# Design review: a minibinder against a Streptomyces winged helix-turn-helix protein

Target sequence: MMTTTDLLGMLHQLQLTPTAIDVLSVMVAHQDPGGSVGMKQSEIDEILGVGQASMSRAMGLLVDRGIVLRSGGGRGHRYALNPAVAGYESQHELEKEMTQQLAVGGPPPIKVPGYAKRPPKPGKGGLHAVA

Starting binder sequence: SLKKFREFIKFLRKLIKKFKKYKKRKSLKKEFKKFLKYLKKKKKVKDKLFKRYKYRVLFIYHFFVKAGGNFDLVLEQLKIILEEMEEDLKEEEN

Modelled complex:
Amino acid sequence: MMTTTDLLGMLHQLQLTPTAIDVLSVMVAHQDPGGSVGMKQSEIDEILGVGQASMSRAMGLLVDRGIVLRSGGGRGHRYALNPAVAGYESQHELEKEMTQQLAVGGPPPIKVPGYAKRPPKPGKGGLHAVA
Amino acid sequence: SLKKFREFIKFLRKLIKKFKKYKKRKSLKKEFKKFLKYLKKKKKVKDKLFKRYKYRVLFIYHFFVKAGGNFDLVLEQLKIILEEMEEDLKEEEN
């Protein structure tokens, strides 16, 4: 079971872009207890000003890593933070949510990128690869 | 303007110094809350760098308060944010 404390320790391993971290930071700040986020991508971008393409790429990365859960369709997606990332009002509410997640097979996994490198990438540009 | 961003950097350095000096969770939580009140009062600041790092600090606070945060991990993350802010300031001045 992953905790929200472990997410801070995992950030470098998740290989998130700076924009993805910015998007996540806005979503965490505006979440309802339990991780629901009632913001559209355009509303997040009104705060950040990164442009639609960059916003879509950042959100896609967060969804691909399992940090953000996307549901709904057609008229727009609904977003929620993974239960391991979400904020809860109490330890009791956290434990209640984790019990419910275990009943359905556990919380969705947070996916650390694999290090089995398919294409080797030449070192280019100032990545903060120190961890 | 960069004036507000430099002020933000100055107050973040002070917060980091308090994290290094104080070892009491309640005192550090109080100081962090004072810093957040300062940041929230600056809601008319439209500078994207200021907003970006305001949200980064709120993110760290969320894990410090809501997750029973590890002091050393929080301090490390605040130092990383400060380094990135100083790099961005340097680029904006050039």
């Amino acid at each position: 079971m992953m905790t929200t404390t472990d997410l801070l320790g995992m950030l470098h391993q998740l290989q998130l872009t700076p924009t993805a971290i910015d998007v996540l930071s806005v979503m965490v700040a505006h979440q309802d207890p339990g991780g629901s986020v009632g913001m559209k991508q355009s509303e997040i971008d009104e705060i950040l000003g990164v442009g639609q393409a960059s916003m879509s790429r950042a959100m896609g990365l967060l969804v691909d890593r399992g940090i953000v859960l996307r549901s709904g369709g057609g008229r727009g997606h609904r977003y929620a933070l993974n239960p391991a990332v979400a904020g809860y009002e109490s330890q009791h509410e956290l434990e209640k949510e984790m019990t419910q997640q275990l009943a359905v097979g556990g919380p969705p996994p947070i996916k650390v990128p694999g290090y089995a490198k398919r294409p080797p990438k030449p070192g280019k540009g100032g990545l903060h690869a120190v961890a | 303007s960069l004036k507000k961003f430099r002020e933000f950097i100055k107050f973040l350095r002070k917060l980091i110094k308090k994290f290094k000096k104080y070892k009491k969770r309640k005192s550090l939580k109080k100081e962090f809350k004072k810093f957040l009140k300062y940041l929230k009062k600056k809601k008319k600041v439209k500078d994207k760098l200021f907003k970006r790092y305001k949200y980064r600090v709120l993110f760290i606070y969320h894990f410090f308060v809501k997750a029973g945060g590890n002091f050393d991990l929080v301090l490390e993350q605040l130092k990383i944010i400060l380094e990135e802010m100083e790099e961005d300031l340097k680029e904006e001045e050039n």

The target is a winged helix-turn-helix domain-containing protein from Streptomyces, or possibly one domain of it, and the binder has 94 residues. All structures and binding effects here are computed rather than measured, so they may be mistaken.

Binder helix 3 forms most of the starting interface. Its R52 and R56 make salt bridges with target D22, and R56 also hydrogen-bonds to the backbone of target P18. Binder Y55, F59 and H62 cover the target helix from L24 to H30. Farther along, binder F63 meets target T4, L7 and L8, while L73 and Q77 from binder helix 4 also lean against target L8.

Each trial makes one or more replacements in the best binder so far, called the parent, and is compared with it.

## Trial 1: A67K

A67K ranks higher than the starting design and becomes the parent. The alanine, at the end of helix 3, rests against target T5. Lysine reaches target V85 and A86 and hydrogen-bonds to the backbone of target P83 and A86, while its own backbone bonds to target T4. The pose shifts, and binder H62 gains a hydrogen bond to the backbone of target V85. The benefit may come from this reseating as much as from the side chain itself.

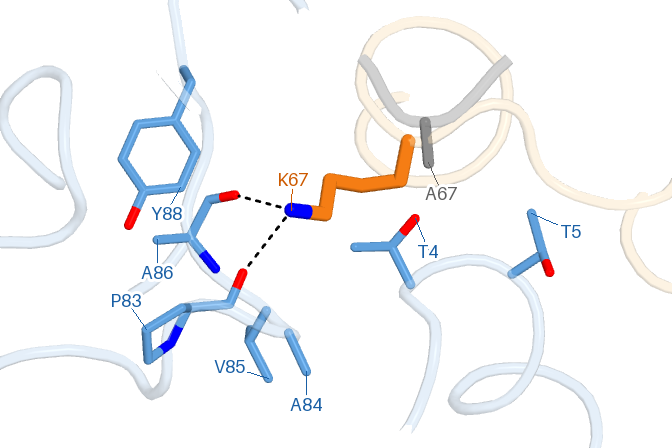
A67K near target T4, T5 and P83 to A86, with the old side chain gray, the new one orange and target residues blue. Only one of the repeated predictions is pictured each time, with dashes for its possible hydrogen bonds; only those that persist from model to model count as bonds in the text.

## Trial 2: Y55E, L58W and E87D

Predicted affinity is far lower with Y55E, L58W and E87D, and the variant cannot be placed reliably. In the parent, Y55 spans target S25, V26, A29, H30 and I47 and hydrogen-bonds to H30. Binder L58 only grazes target A29, and E87 has no lasting contact. Trading a broad aromatic ring for a carboxylate is the likeliest cause, though it is not isolated.

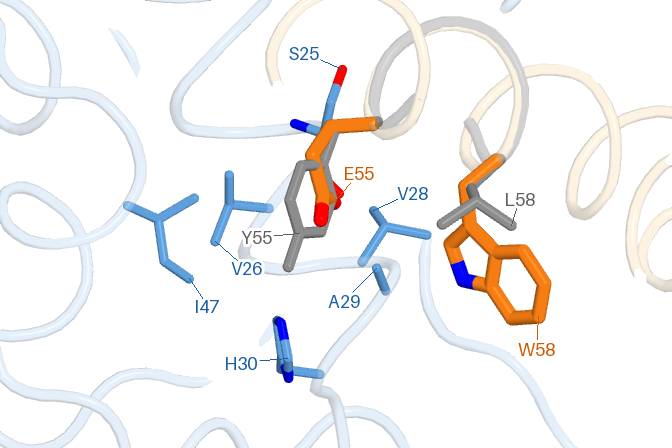
Y55E and L58W laid onto the parent's pose, near target V26, A29, H30 and I47.

## Trial 3: K67L, V74A and I80Q

The calculation strongly disfavors K67L, V74A and I80Q together, and finds no dependable binding mode. Leucine cannot make lysine's side-chain hydrogen bonds to the target backbone. On binder helix 4, V74 only brushes target L8 and I80 has no steady partner, but replacing them could disturb the binder's own packing. The blame cannot be divided.

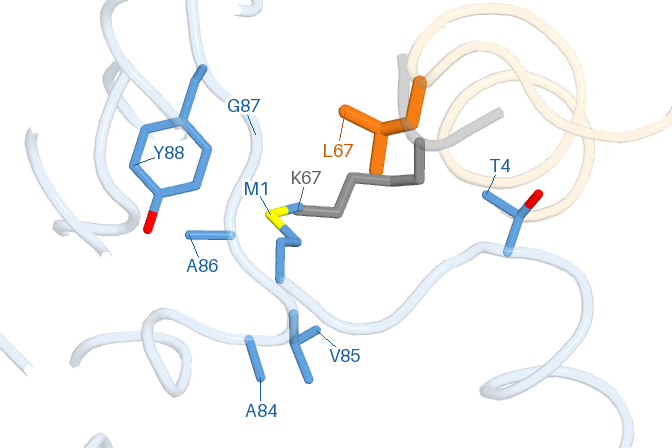
K67L beside target T4 and A84 to Y88.

## Trial 4: R56I and V74K

The pair R56I and V74K comes out far behind in the prediction, with its placement uncertain. Isoleucine can keep neither the salt bridge to target D22 nor the hydrogen bond to target P18. That loss plausibly matters, although V74K also brings a charge near the nonpolar target L8.

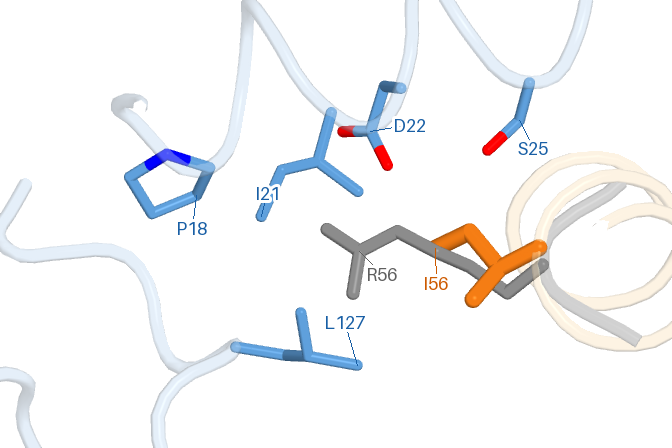
R56I overlaid on the parent's pose, with target P18, I21 and D22.

## Trial 5: F63H

F63H alone ranks far lower, and no convincing complex emerges. The parent's phenylalanine, on helix 3, sits among target L7, L8 and V85. Histidine retains a ring but is much more polar, which suggests that this patch needs a hydrophobic partner.

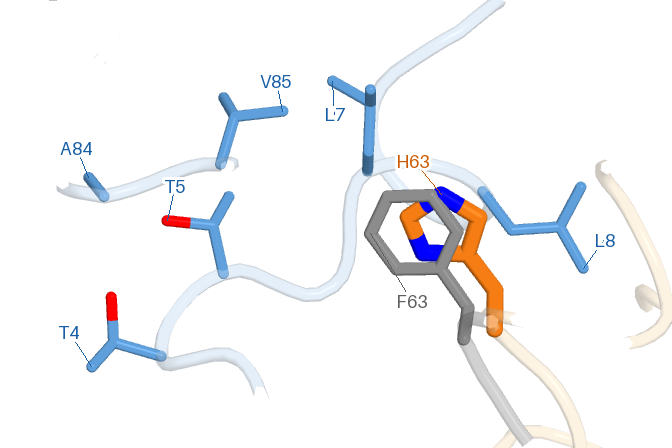
F63H among target L7, L8 and V85.

## Trial 6: R52L, R56Q and K67R

Combining R52L, R56Q and K67R is predicted to be highly deleterious and leaves the pose unresolved. The charges that pair with target D22 are removed, which probably leaves that carboxylate poorly compensated. The effect of the bulkier arginine at binder position 67 cannot be read separately.

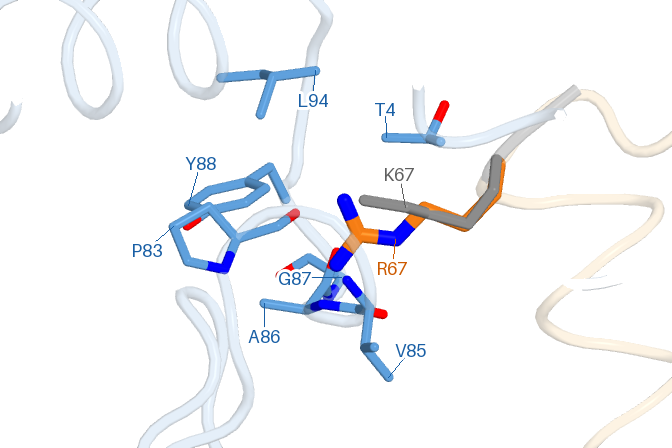
K67R superposed on the parent's pose, near target T4, P83, V85 and A86.

## Trial 7: L58W, I80T and E87T

With L58W, I80T and E87T, the design ranks lower. Tryptophan makes fuller contact with target A29 than leucine does, and binder F59 picks up target L11. Binder positions 80 and 87 have no stable target contact before or after. The contacts do not explain the decline; one possibility is that β-branched threonines make helix 4 less stable.

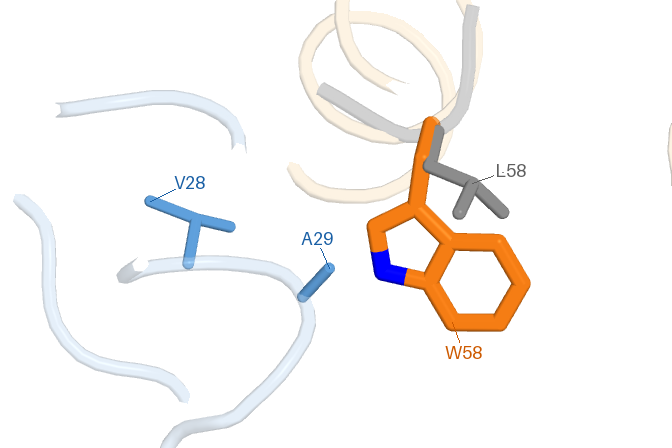
L58W next to target V28 and A29.

## Trial 8: K67Q

K67Q lowers predicted affinity, so lysine stays. Glutamine keeps the bond to the backbone of target A86 and hydrogen-bonds to target T4, which binder F63 now touches too. Gone are the bond to target P83, the close contact with target V85 and A86, and the bond from the binder backbone to T4. The amide may seat this end of helix 3 less well.

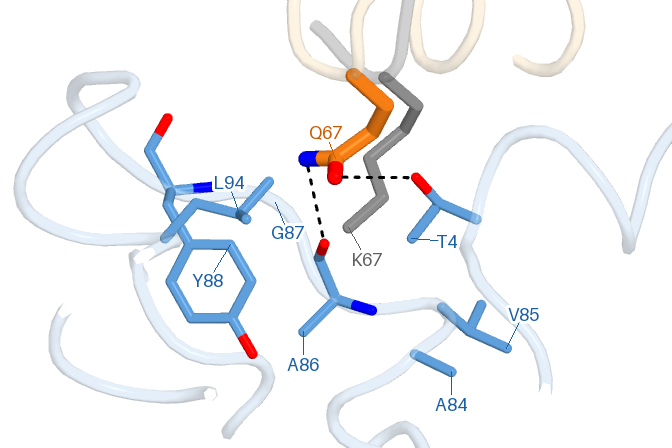
K67Q with target T4, V85 and A86.

## Trial 9: K51E and I80L

K51E with I80L is strongly disfavored by the calculation. Binder K51, on helix 3, skims target E46 and I47, and glutamate loses even that. Binder position 80 still has no steady partner. These small contact changes do not account for so large a drop, though repulsion from target E46 or altered packing within the binder could contribute.

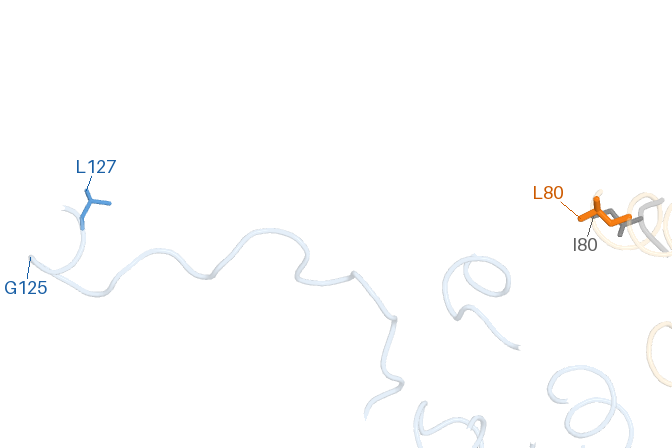
I80L shown with target G125 and L127.

## Trial 10: F59K, G68K and Q77F

The variant with F59K, G68K and Q77F ranks far lower and has no trustworthy pose. Binder F59 lies against target L24, S25 and V28, a largely nonpolar surface where a charge would probably be costly. Binder G68 and Q77 touch the target only lightly, but losing a loop glycine or adding a large ring could also hurt.

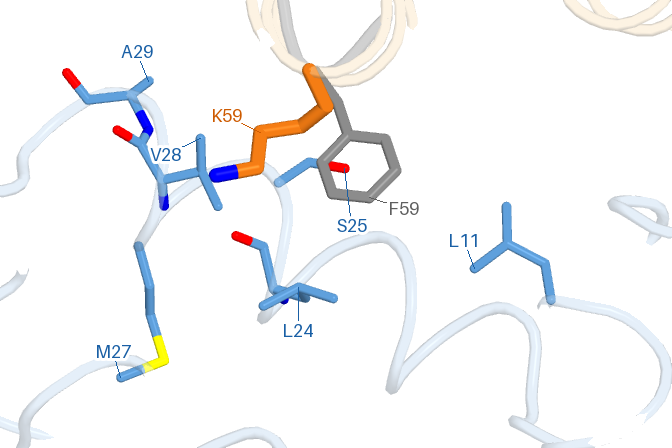
F59K laid onto the parent's pose, facing target L11, L24, S25 and V28.

## Trial 11: K48R and K51I

K48R and K51I come out ahead in the prediction, and both are carried forward. They sit early in helix 3, at the rim of the site. Arginine, like the lysine before it, just reaches target L48 and G49. Isoleucine grazes target I47 and no longer target E46. The contacts offer little explanation, although a nonpolar neighbor may suit I47.

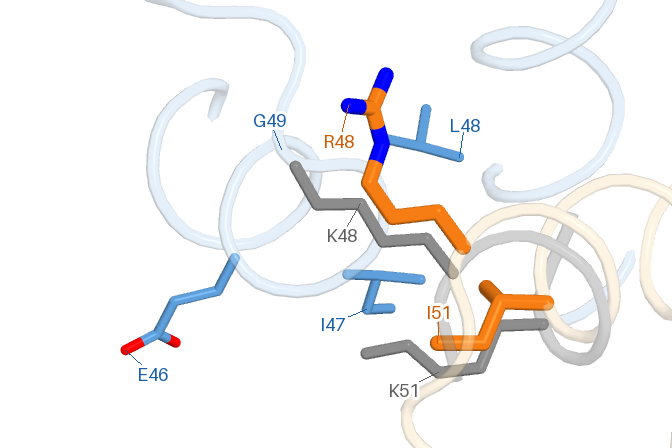
K48R and K51I alongside target E46 to G49.

## Trial 12: R48N, R52H and R56F

Predicted affinity falls sharply with R48N, R52H and R56F, and the binder finds no well-defined position. Histidine is mostly uncharged and phenylalanine is nonpolar, so neither is expected to replace arginine's salt bridge to target D22. This agrees with trials 4 and 6, though no arginine is removed on its own.

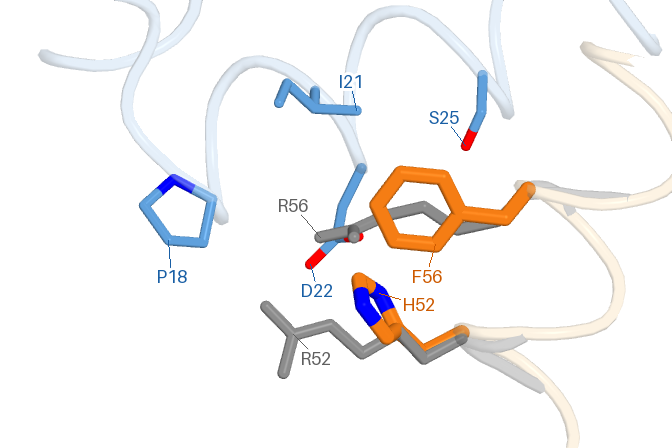
R56F and R52H overlaid on the parent's pose, around target P18, I21 and D22.

## Trial 13: D47N, Y55A and K67L

Together, D47N, Y55A and K67L rank far below the parent, with no reliable complex. Alanine lacks the ring that covers target V26, A29 and H30, and leucine lacks the amine that bonds to the backbone of target P83 and A86. Either loss could matter. Binder D47, in a loop without persistent target contact, is a less obvious suspect.

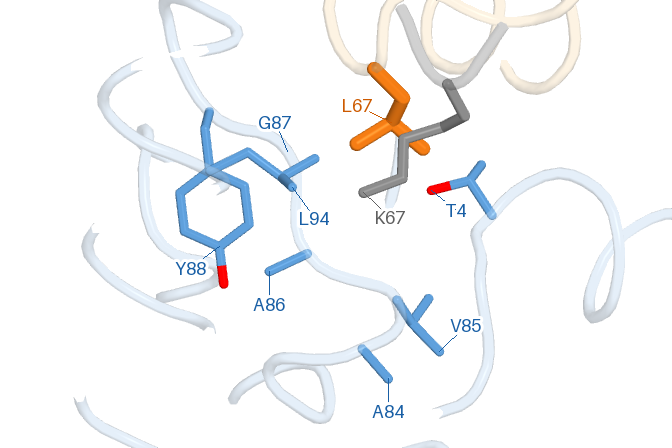
K67L near target T4, V85, A86 and Y88.

## Trial 14: F59L, L73D and V74A

The calculation favors F59L, L73D and V74A, and this variant becomes the parent. Binder L59 stays on target S25 and V28 but gives up L11 and L24. Binder D73 keeps leucine's contacts with target L8 and G9, while bringing a like charge close to target D6. Binder A74 still only brushes L8. Lost contacts and possible repulsion do not explain a gain, and no single replacement can be credited.

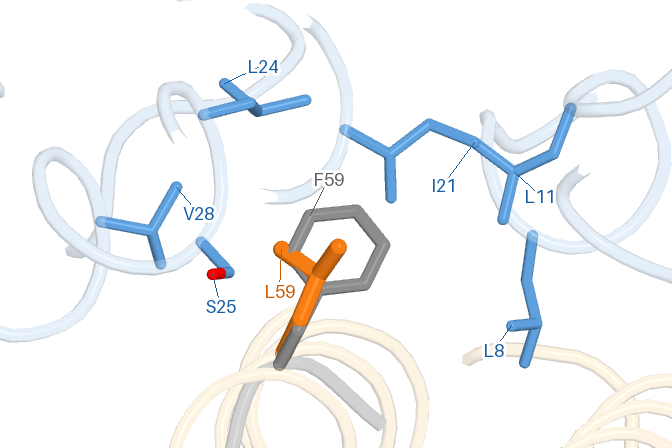
F59L amid target L11, L24, S25 and V28.

## Trial 15: K67G

K67G is predicted to be neutral, and the parent keeps lysine. Glycine gives up the contacts with target P83, V85 and A86 and makes a backbone hydrogen bond to target T4. Lysine's side-chain bonds therefore appear dispensable in this parent, perhaps because the seating of the helix end matters more.

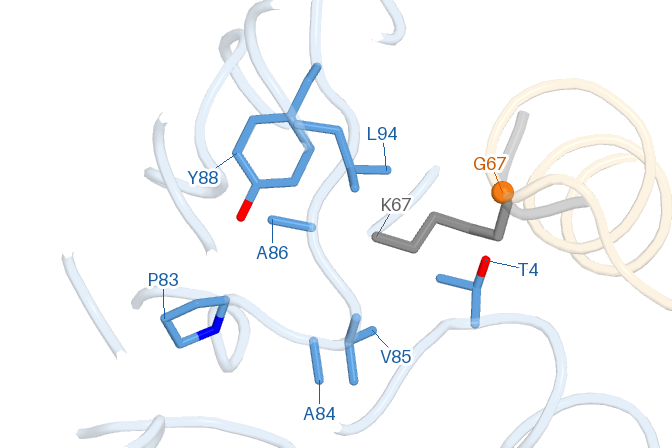
K67G with target T4 and P83 to A86.

## Trial 16: K4D, F63L and N70D

K4D, F63L and N70D leave predicted affinity about the same and are not kept. Binder L63 holds on to target L7 and L8 but loses V85. Binder position 4, on helix 1, has no regular target contact, and loop position 70 still just reaches target D6 and L8. Set beside F63H, this suggests that hydrophobicity matters more than a ring at position 63, although the other replacements could mask a cost.

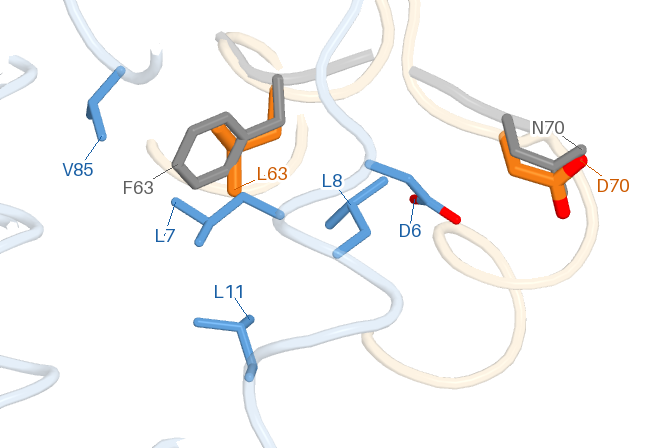
F63L and N70D near target D6, L7, L8 and V85.

## The final design

The best design comes from trial 14 and carries K48R, K51I, F59L, A67K, L73D and V74A. It ranks far higher than the start, and its interface is predicted with confidence. In this model, binder R48 hydrogen-bonds to the backbone of target L48 and G49, and binder I60 rests against target L8.

Final binder sequence: SLKKFREFIKFLRKLIKKFKKYKKRKSLKKEFKKFLKYLKKKKKVKDRLFIRYKYRVLLIYHFFVKKGGNFDDALEQLKIILEEMEEDLKEEEN

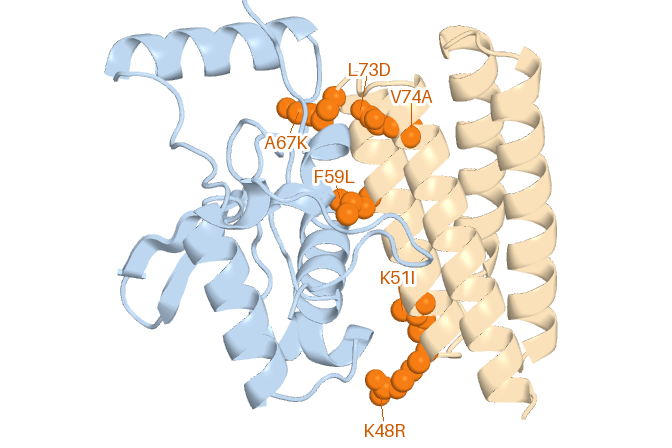
The whole final complex, with the target pale blue, the binder pale orange and side chains that differ from the start as orange spheres.

## What this target wants from a binder

The predictions favor an interface carried by binder helix 3, with arginines at 52 and 56 facing target D22, tyrosine at 55 spread over target V26, A29 and H30, and a hydrophobic residue at 63 against target L7 and L8. Of these, only position 63 is tested alone. Phenylalanine or leucine serves there, as it does at binder position 59 beside target V28.

At binder position 67, lysine is favored over alanine and glutamine, while glycine matches it in the final background. At the other end of the helix, binder R48 and I51 are favored as a pair. Binder L59, D73 and A74 are likewise supported only as a group.

The predictions argue against histidine at binder position 63. Less directly, they argue against removing the arginines facing target D22, losing the ring at binder position 55, or placing lysine at 59 or glutamate at 51. Every variant that replaces binder I80 also ranks lower, always alongside other replacements, so a position without target contacts should not be assumed free to change.